Scientist: The target is an acyl carrier protein from Streptomycetaceae: MSIDNEAVEERVLRIVAAALRAAPGEDTPGPDTDLWSVGLDSLGSVSLMVGLEDEFGVEFPDSMLDRKTFSTVRSISEAIRSLVGSTVDQ

The starting minibinder is: SFERFWEILLRAFRRLGMTSEDIALTLIRGVYPGDPEAVRAWRRRLAGAGDAEALRVAREFAHRFYEANR

In silico complex, binder last:
Amino acid sequence: MSIDNEAVEERVLRIVAAALRAAPGEDTPGPDTDLWSVGLDSLGSVSLMVGLEDEFGVEFPDSMLDRKTFSTVRSISEAIRSLVGSTVDQ
Amino acid sequence: SFERFWEILLRAFRRLGMTSEDIALTLIRGVYPGDPEAVRAWRRRLAGAGDAEALRVAREFAHRFYEANR
């Protein structure tokens, strides 16, 4: 059981960082940083959503496909935990 | 899957008020990053095109973008 190295937030952050590509600075965004304000754009957000689905083996319901859900690493992680919680592979 | 990518993309972009032409040009820029001449050529082709044609072009480039970024 490799829980710490596979923490949902760490995996989410990696995918978010890739989607932000043009993000300035040397640090990744914090868990509550508004991703839209730091460079996430429309096409990047779609890539992020699909990338997250592929990474975690989930499919976001239509009710989660909104700006609010994908505004921070924390809100994304909460959505992922909700979806993975119904199909835990531990 | 491509169908899921296309579904999410359409819904998100329509919520932003994007026309089918806007969606197509956004995807074309994604397929040809740093090639403004290609985008300009497509803008000309899509000028005056109907919604159905613009959407068909959008879907074609969505597929190209999806495959290039897998």
């Amino acid at each position: 059981m490799s829980i710490d190295n596979e923490a949902v937030e760490e995996r989410v952050l990696r995918i978010v960082a890739a989607a932000l590509r043009a993000a300035p600075g040397e640090d990744t965004p914090g868990p509550d940083t508004d991703l839209w304000s730091v460079g996430l754009d429309s096409l990047g957000s779609v890539s992020l959503m699909v990338g997250l689905e592929d990474e975690f083996g989930v499919e976001f319901p239509d009710s989660m496909l909104d700006r609010k859900t994908f505004s921070t690493v924390r809100s994304i992680s909460e959505a992922i935990r909700s979806l993975v919680g119904s199909t835990v592979d531990q | 899957s491509f169908e899921r990518f296309w579904e999410i993309l359409l819904r998100a972009f329509r919520r932003l008020g994007m026309t089918s032409e806007d969606i197509a040009l956004t995807l074309i820029r994604g397929v040809y990053p740093g090639d403004p001449e290609a985008v300009r050529a497509w803008r000309r082709r899509l000028a005056g095109a109907g919604d159905a044609e613009a959407l068909r072009v959008a879907r074609e480039f969505a597929h190209r973008f999806y495959e290039a970024n897998r």

Colleague: All structures and outcomes here are computed predictions, with no binding measurements behind them.

Scientist: The first step is L9Y. Binder Leu9, in helix 1, rests against target Val46. What does tyrosine do?

Colleague: It is predicted to be harmful. The binder has no reliable placement, perhaps because the ring is too bulky. The starting design remains the baseline.

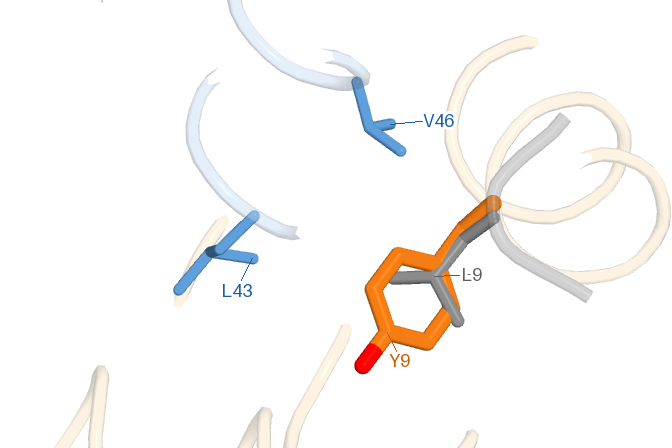
L9Y near target Leu43 and Val46, with the old side chain gray, the new one orange and target residues blue. Each close-up shows one of several predicted models, with close polar atoms joined by dashes; the text counts only contacts that most of the models share.

Scientist: What about I8W/F65V? Binder Ile8 touches target Val46, Met49 and Leu65, while binder Phe65, in helix 4, meets target Leu43.

Colleague: Predicted affinity falls, and the binding mode is uncertain. Tryptophan may crowd the hydrophobic patch, or valine may fall short of Leu43; the pair doesn't separate these effects.

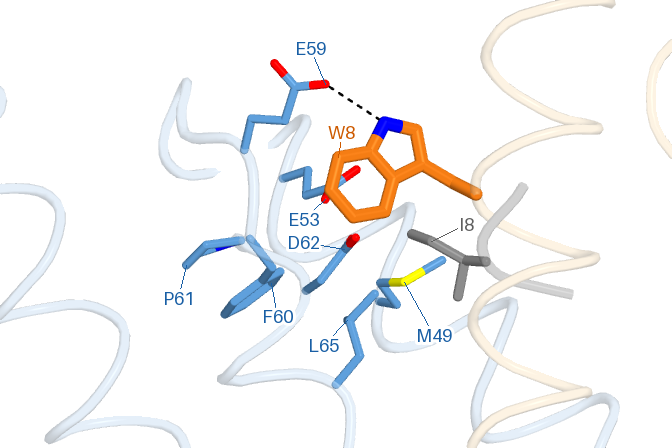
I8W with target Met49, Glu53, Phe60 and Leu65.

Scientist: And I8E, putting a charge against that same patch?

Colleague: This replacement is predicted to be harmful, leaving no dependable arrangement. Burying a carboxylate among nonpolar side chains probably costs too much.

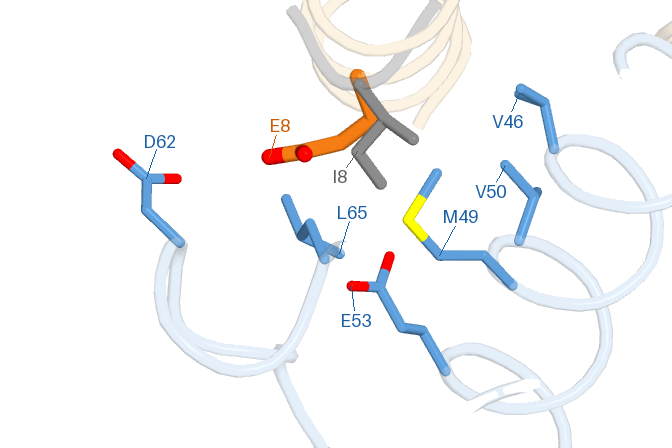
I8E with target Val46, Met49 and Leu65.

Scientist: Next is R4D/R15V. Binder Arg4 forms salt bridges with target Glu53 and Asp62, touches Glu59 and hydrogen-bonds to the Phe60 backbone. Binder Arg15 only grazes target Asp62, Leu65 and Asp66.

Colleague: Predicted affinity falls, with no clear placement. Aspartate facing that acidic cluster is a plausible cause, though valine may contribute.

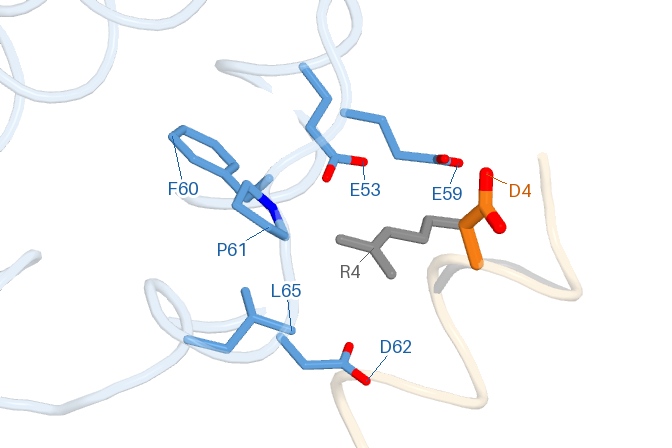
R4D laid onto the baseline pose, near target Glu53, Glu59 and Asp62.

Scientist: How does R4Q/R15E fare at those same sites?

Colleague: The pair is predicted to be harmful, and the complex is poorly defined. Glutamine cannot form salt bridges, and glutamate approaches the target's aspartates, so either could be responsible.

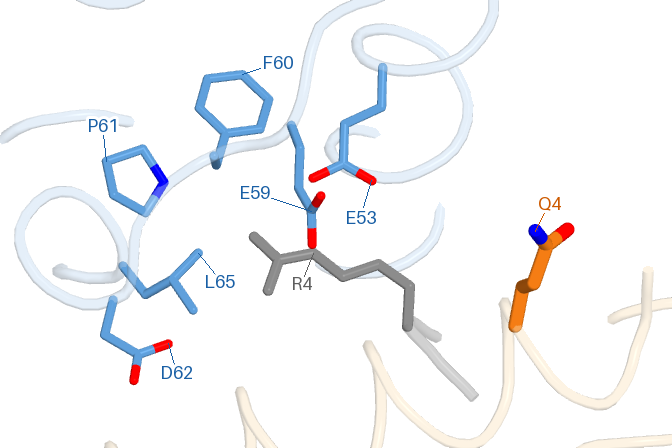
R4Q with target Glu53, Phe60 and Asp62.

Scientist: Suppose R15G alone removes the side chain grazing that target loop.

Colleague: It is predicted to be harmless, and the baseline stays. Glycine makes no lasting contact, suggesting that Arg15 contributes little here.

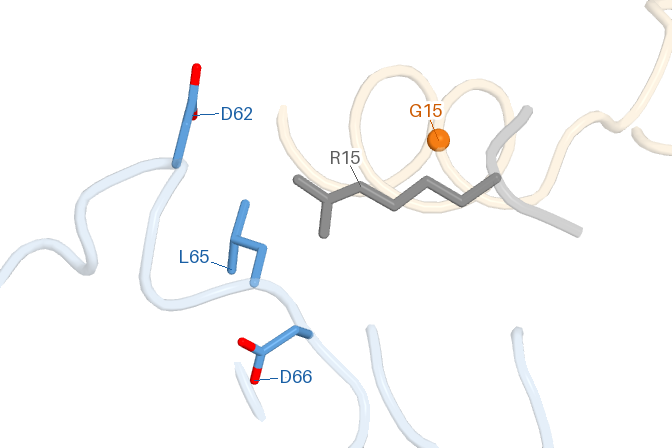
R15G with target Asp62, Leu65 and Asp66.

Scientist: And R15L, making that lightly touching side chain hydrophobic?

Colleague: Predicted affinity is about unchanged, so arginine stays. Leucine finds no steady partner, and binder Ile8 loses touch with target Leu65 at no evident cost.

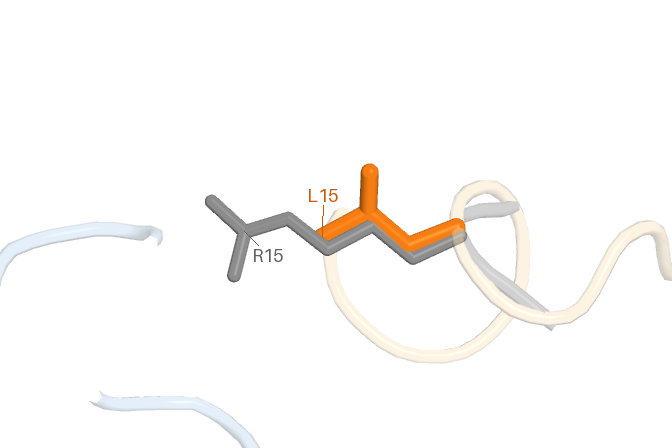
R15L with the old binder laid onto the new pose and no target residue close enough to draw.

Scientist: What does R4I do by itself, replacing the arginine that bridges to target Glu53 and Asp62?

Colleague: Predicted affinity falls, and no trustworthy pose emerges. This isolates binder position 4, where the lost charge and hydrogen bonding probably matter.

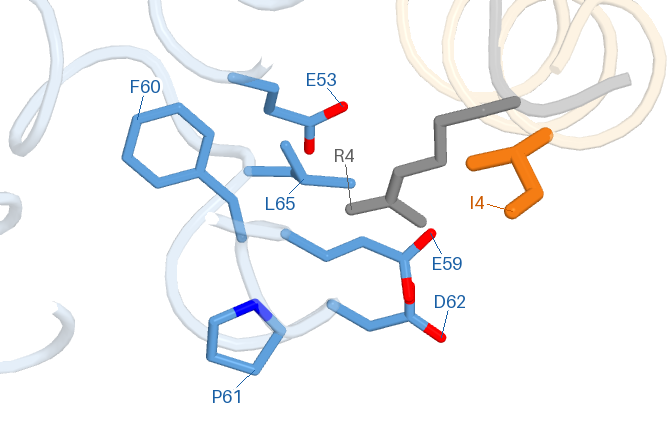
R4I laid onto the baseline pose, near target Glu53, Phe60 and Asp62.

Scientist: And R4L, facing the same acidic residues?

Colleague: It too is predicted to be harmful, with uncertain placement. Leucine suits a helix better than isoleucine does, so the likelier problem in both is the loss of arginine's polar contacts.

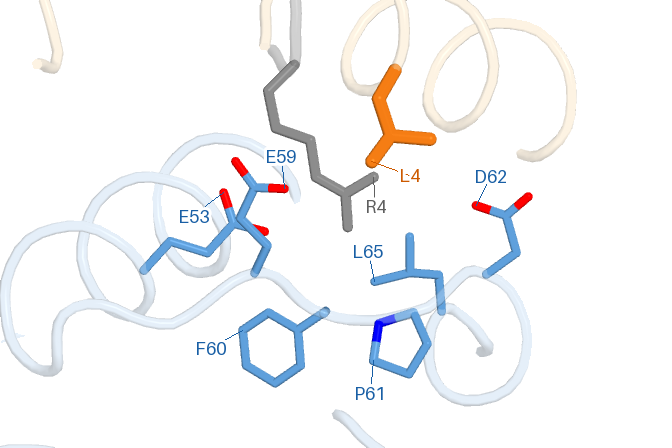
R4L with target Glu53, Glu59 and Asp62.

Scientist: R15Y/T26W changes the binder's peripheral Arg15 and its Thr26, which touches target Leu43 from helix 2. What happens?

Colleague: Predicted affinity falls, and the interface is unresolved. Since position 15 tolerates glycine and leucine, crowding by tryptophan seems plausible, but tyrosine isn't ruled out.

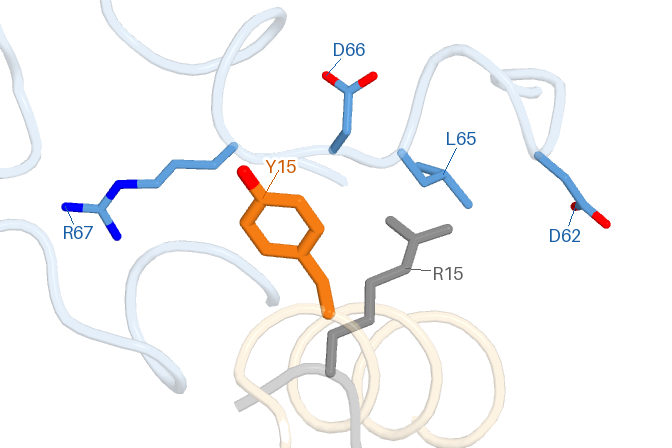
R15Y with target Asp62, Leu65, Asp66 and Arg67.

Scientist: How about I8Y, where isoleucine meets target Val46, Met49 and Leu65?

Colleague: Tyrosine is predicted to be harmful, giving no settled pose. Together with the other replacements here, it suggests that a compact, nonpolar side chain fits best.

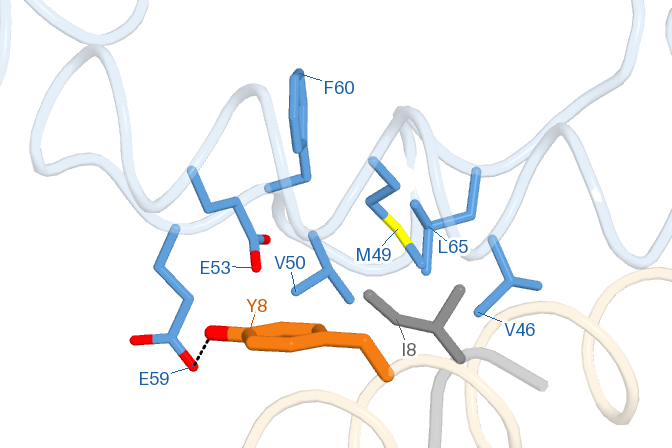
I8Y with target Val46, Met49, Val50 and Leu65.

Scientist: L9A shortens the binder leucine lying against target Val46. What follows?

Colleague: Predicted affinity rises, and this becomes the baseline. Ala9 still touches Val46. Binder Ala12, Arg15 and Leu16 gain contacts with target Met49, Leu65 and Ser42, respectively, although binder Phe5 loses target Val50. The smaller side chain may let helix 1 settle closer.

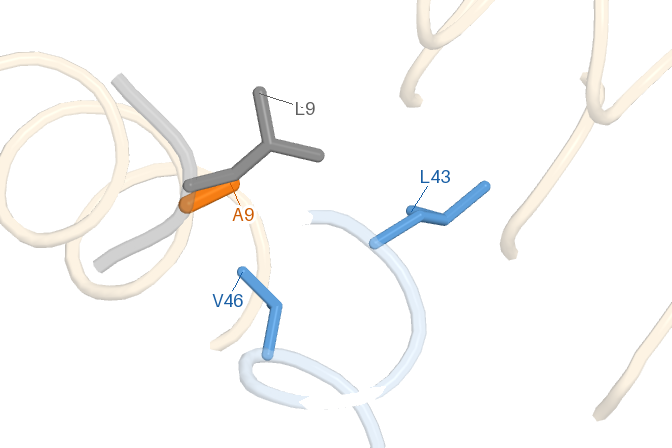
L9A with target Leu43 and Val46.

Scientist: Now R11E. Binder Arg11 lies against target Asp62 and Leu65, forming a salt bridge with the aspartate.

Colleague: Predicted affinity rises sharply, and Glu11 joins the baseline. It touches both residues still, but puts like charges close together. Binder Arg15 trades target Leu65 for Ser63, while binder Arg4 and Leu16 gain target Glu59 and Arg67, respectively. These contacts don't explain so large a gain.

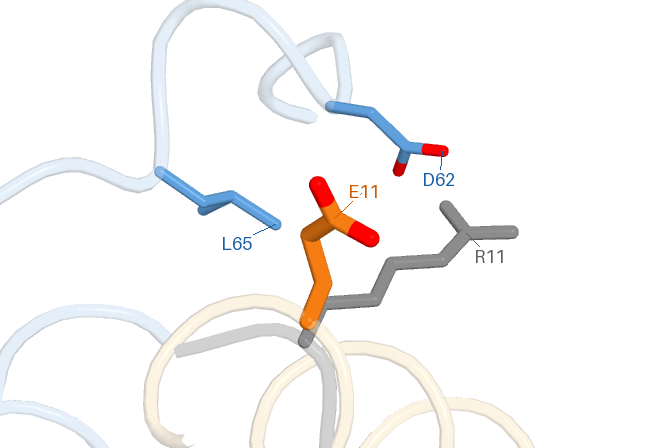
R11E with target Asp62 and Leu65.

Scientist: What about A12F? Binder Ala12, also in helix 1, touches target Met49.

Colleague: It is predicted to be harmless but no improvement, so it isn't kept. The ring reaches target Trp36, Ser42, Ser45, Val46, Met49, Leu65 and Asp66. However, binder Leu16 loses target Ser42 and Arg67, and binder Arg15 stops resting against target Asp66, so gains and losses may cancel.

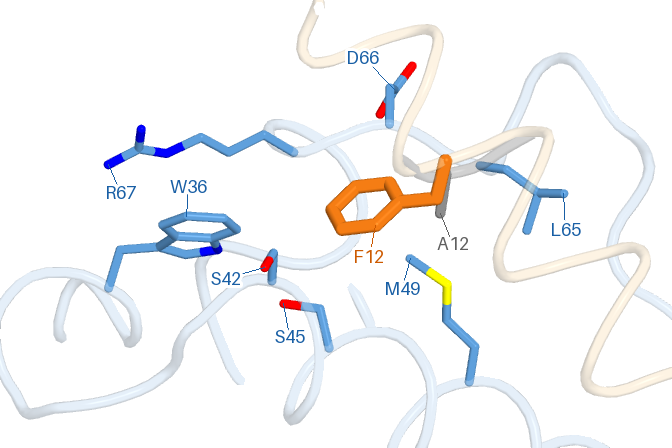
A12F with target Trp36, Ser42, Ser45 and Met49.

Scientist: And A12L, at the same spot beside target Met49?

Colleague: Predicted affinity falls. Leucine touches target Met49 and Asp66, while binder Arg4 and Arg15 lose some loop contacts. It may disturb its neighbors without the ring's compensating reach.

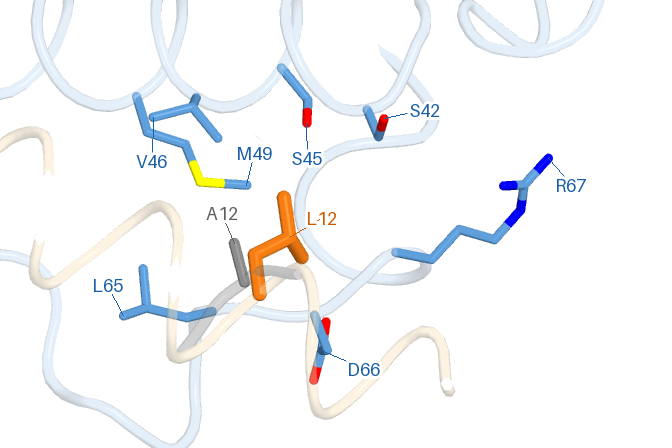
A12L with target Val46, Met49 and Asp66.

Scientist: Take E11I/A12F. Binder Glu11 sits against target Asp62 and Leu65, and binder Ala12 against target Met49.

Colleague: The pair is predicted to be helpful and becomes the baseline. Ile11 keeps those contacts without the like charge, and Phe12 spreads across target Trp36, Ser42, Ser45, Val46, Met49 and Asp66. Binder Arg15 gains a hydrogen bond to the target's Leu65 backbone but loses its salt bridge with Asp66. Since A12F alone changes little, isoleucine appears to make the difference, perhaps by relieving repulsion, though it may need the ring beside it.

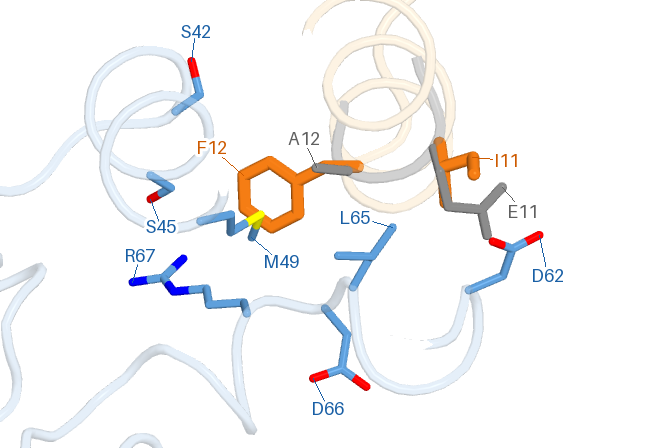
E11I/A12F with target Met49, Asp62, Leu65 and Asp66.

Scientist: What does A9F do, where binder Ala9 touches target Val46?

Colleague: Predicted affinity falls steeply, so alanine stays. Phe9 touches target Leu43 and Val46, but binder Phe12, Phe13 and Arg15 lose target Ser45, Leu43 and Asp66, respectively. The ring may wedge the helix away, consistent with the results for leucine and tyrosine.

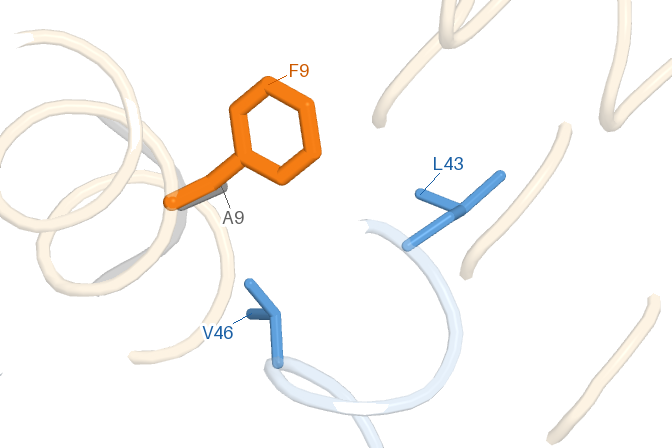
A9F with target Leu43 and Val46.

Scientist: Which design ranks highest overall?

Colleague: The one carrying L9A/R11I/A12F, predicted to be far better than the start: SFERFWEIALIFFRRLGMTSEDIALTLIRGVYPGDPEAVRAWRRRLAGAGDAEALRVAREFAHRFYEANR

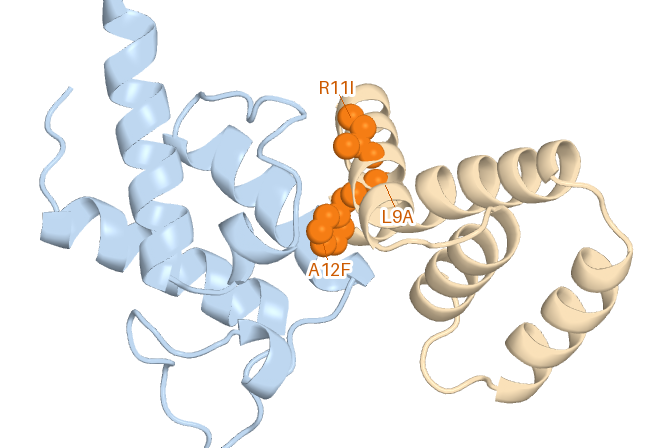
The final complex, with the target pale blue, the binder pale orange and side chains differing from the start as orange spheres.

Scientist: So what does this target want from a binder?

Colleague: The predictions favor a helix with a nonpolar face over target Leu43, Val46, Met49 and Val50. Binder Phe5, Ile8, Ala9, Phe12 and Phe13 supply that face, flanked by Leu16 and supported by Phe65 from helix 4. Binder position 9 does best small, and position 8 prefers isoleucine to a charge or an aromatic ring. At position 12, phenylalanine or alanine fares better than leucine.

Along the acidic edge, the predictions favor binder Arg4, which reaches target Glu53 and the Phe60 backbone. Yet opposite charges aren't favored everywhere: beside target Asp62, binder position 11 does far better with glutamate than arginine, and better again with isoleucine alongside Phe12. Binder position 15 is tolerant, at least in the starting design. The main things to avoid are bulk at position 9, a charge or ring at position 8, and losing the arginine at position 4.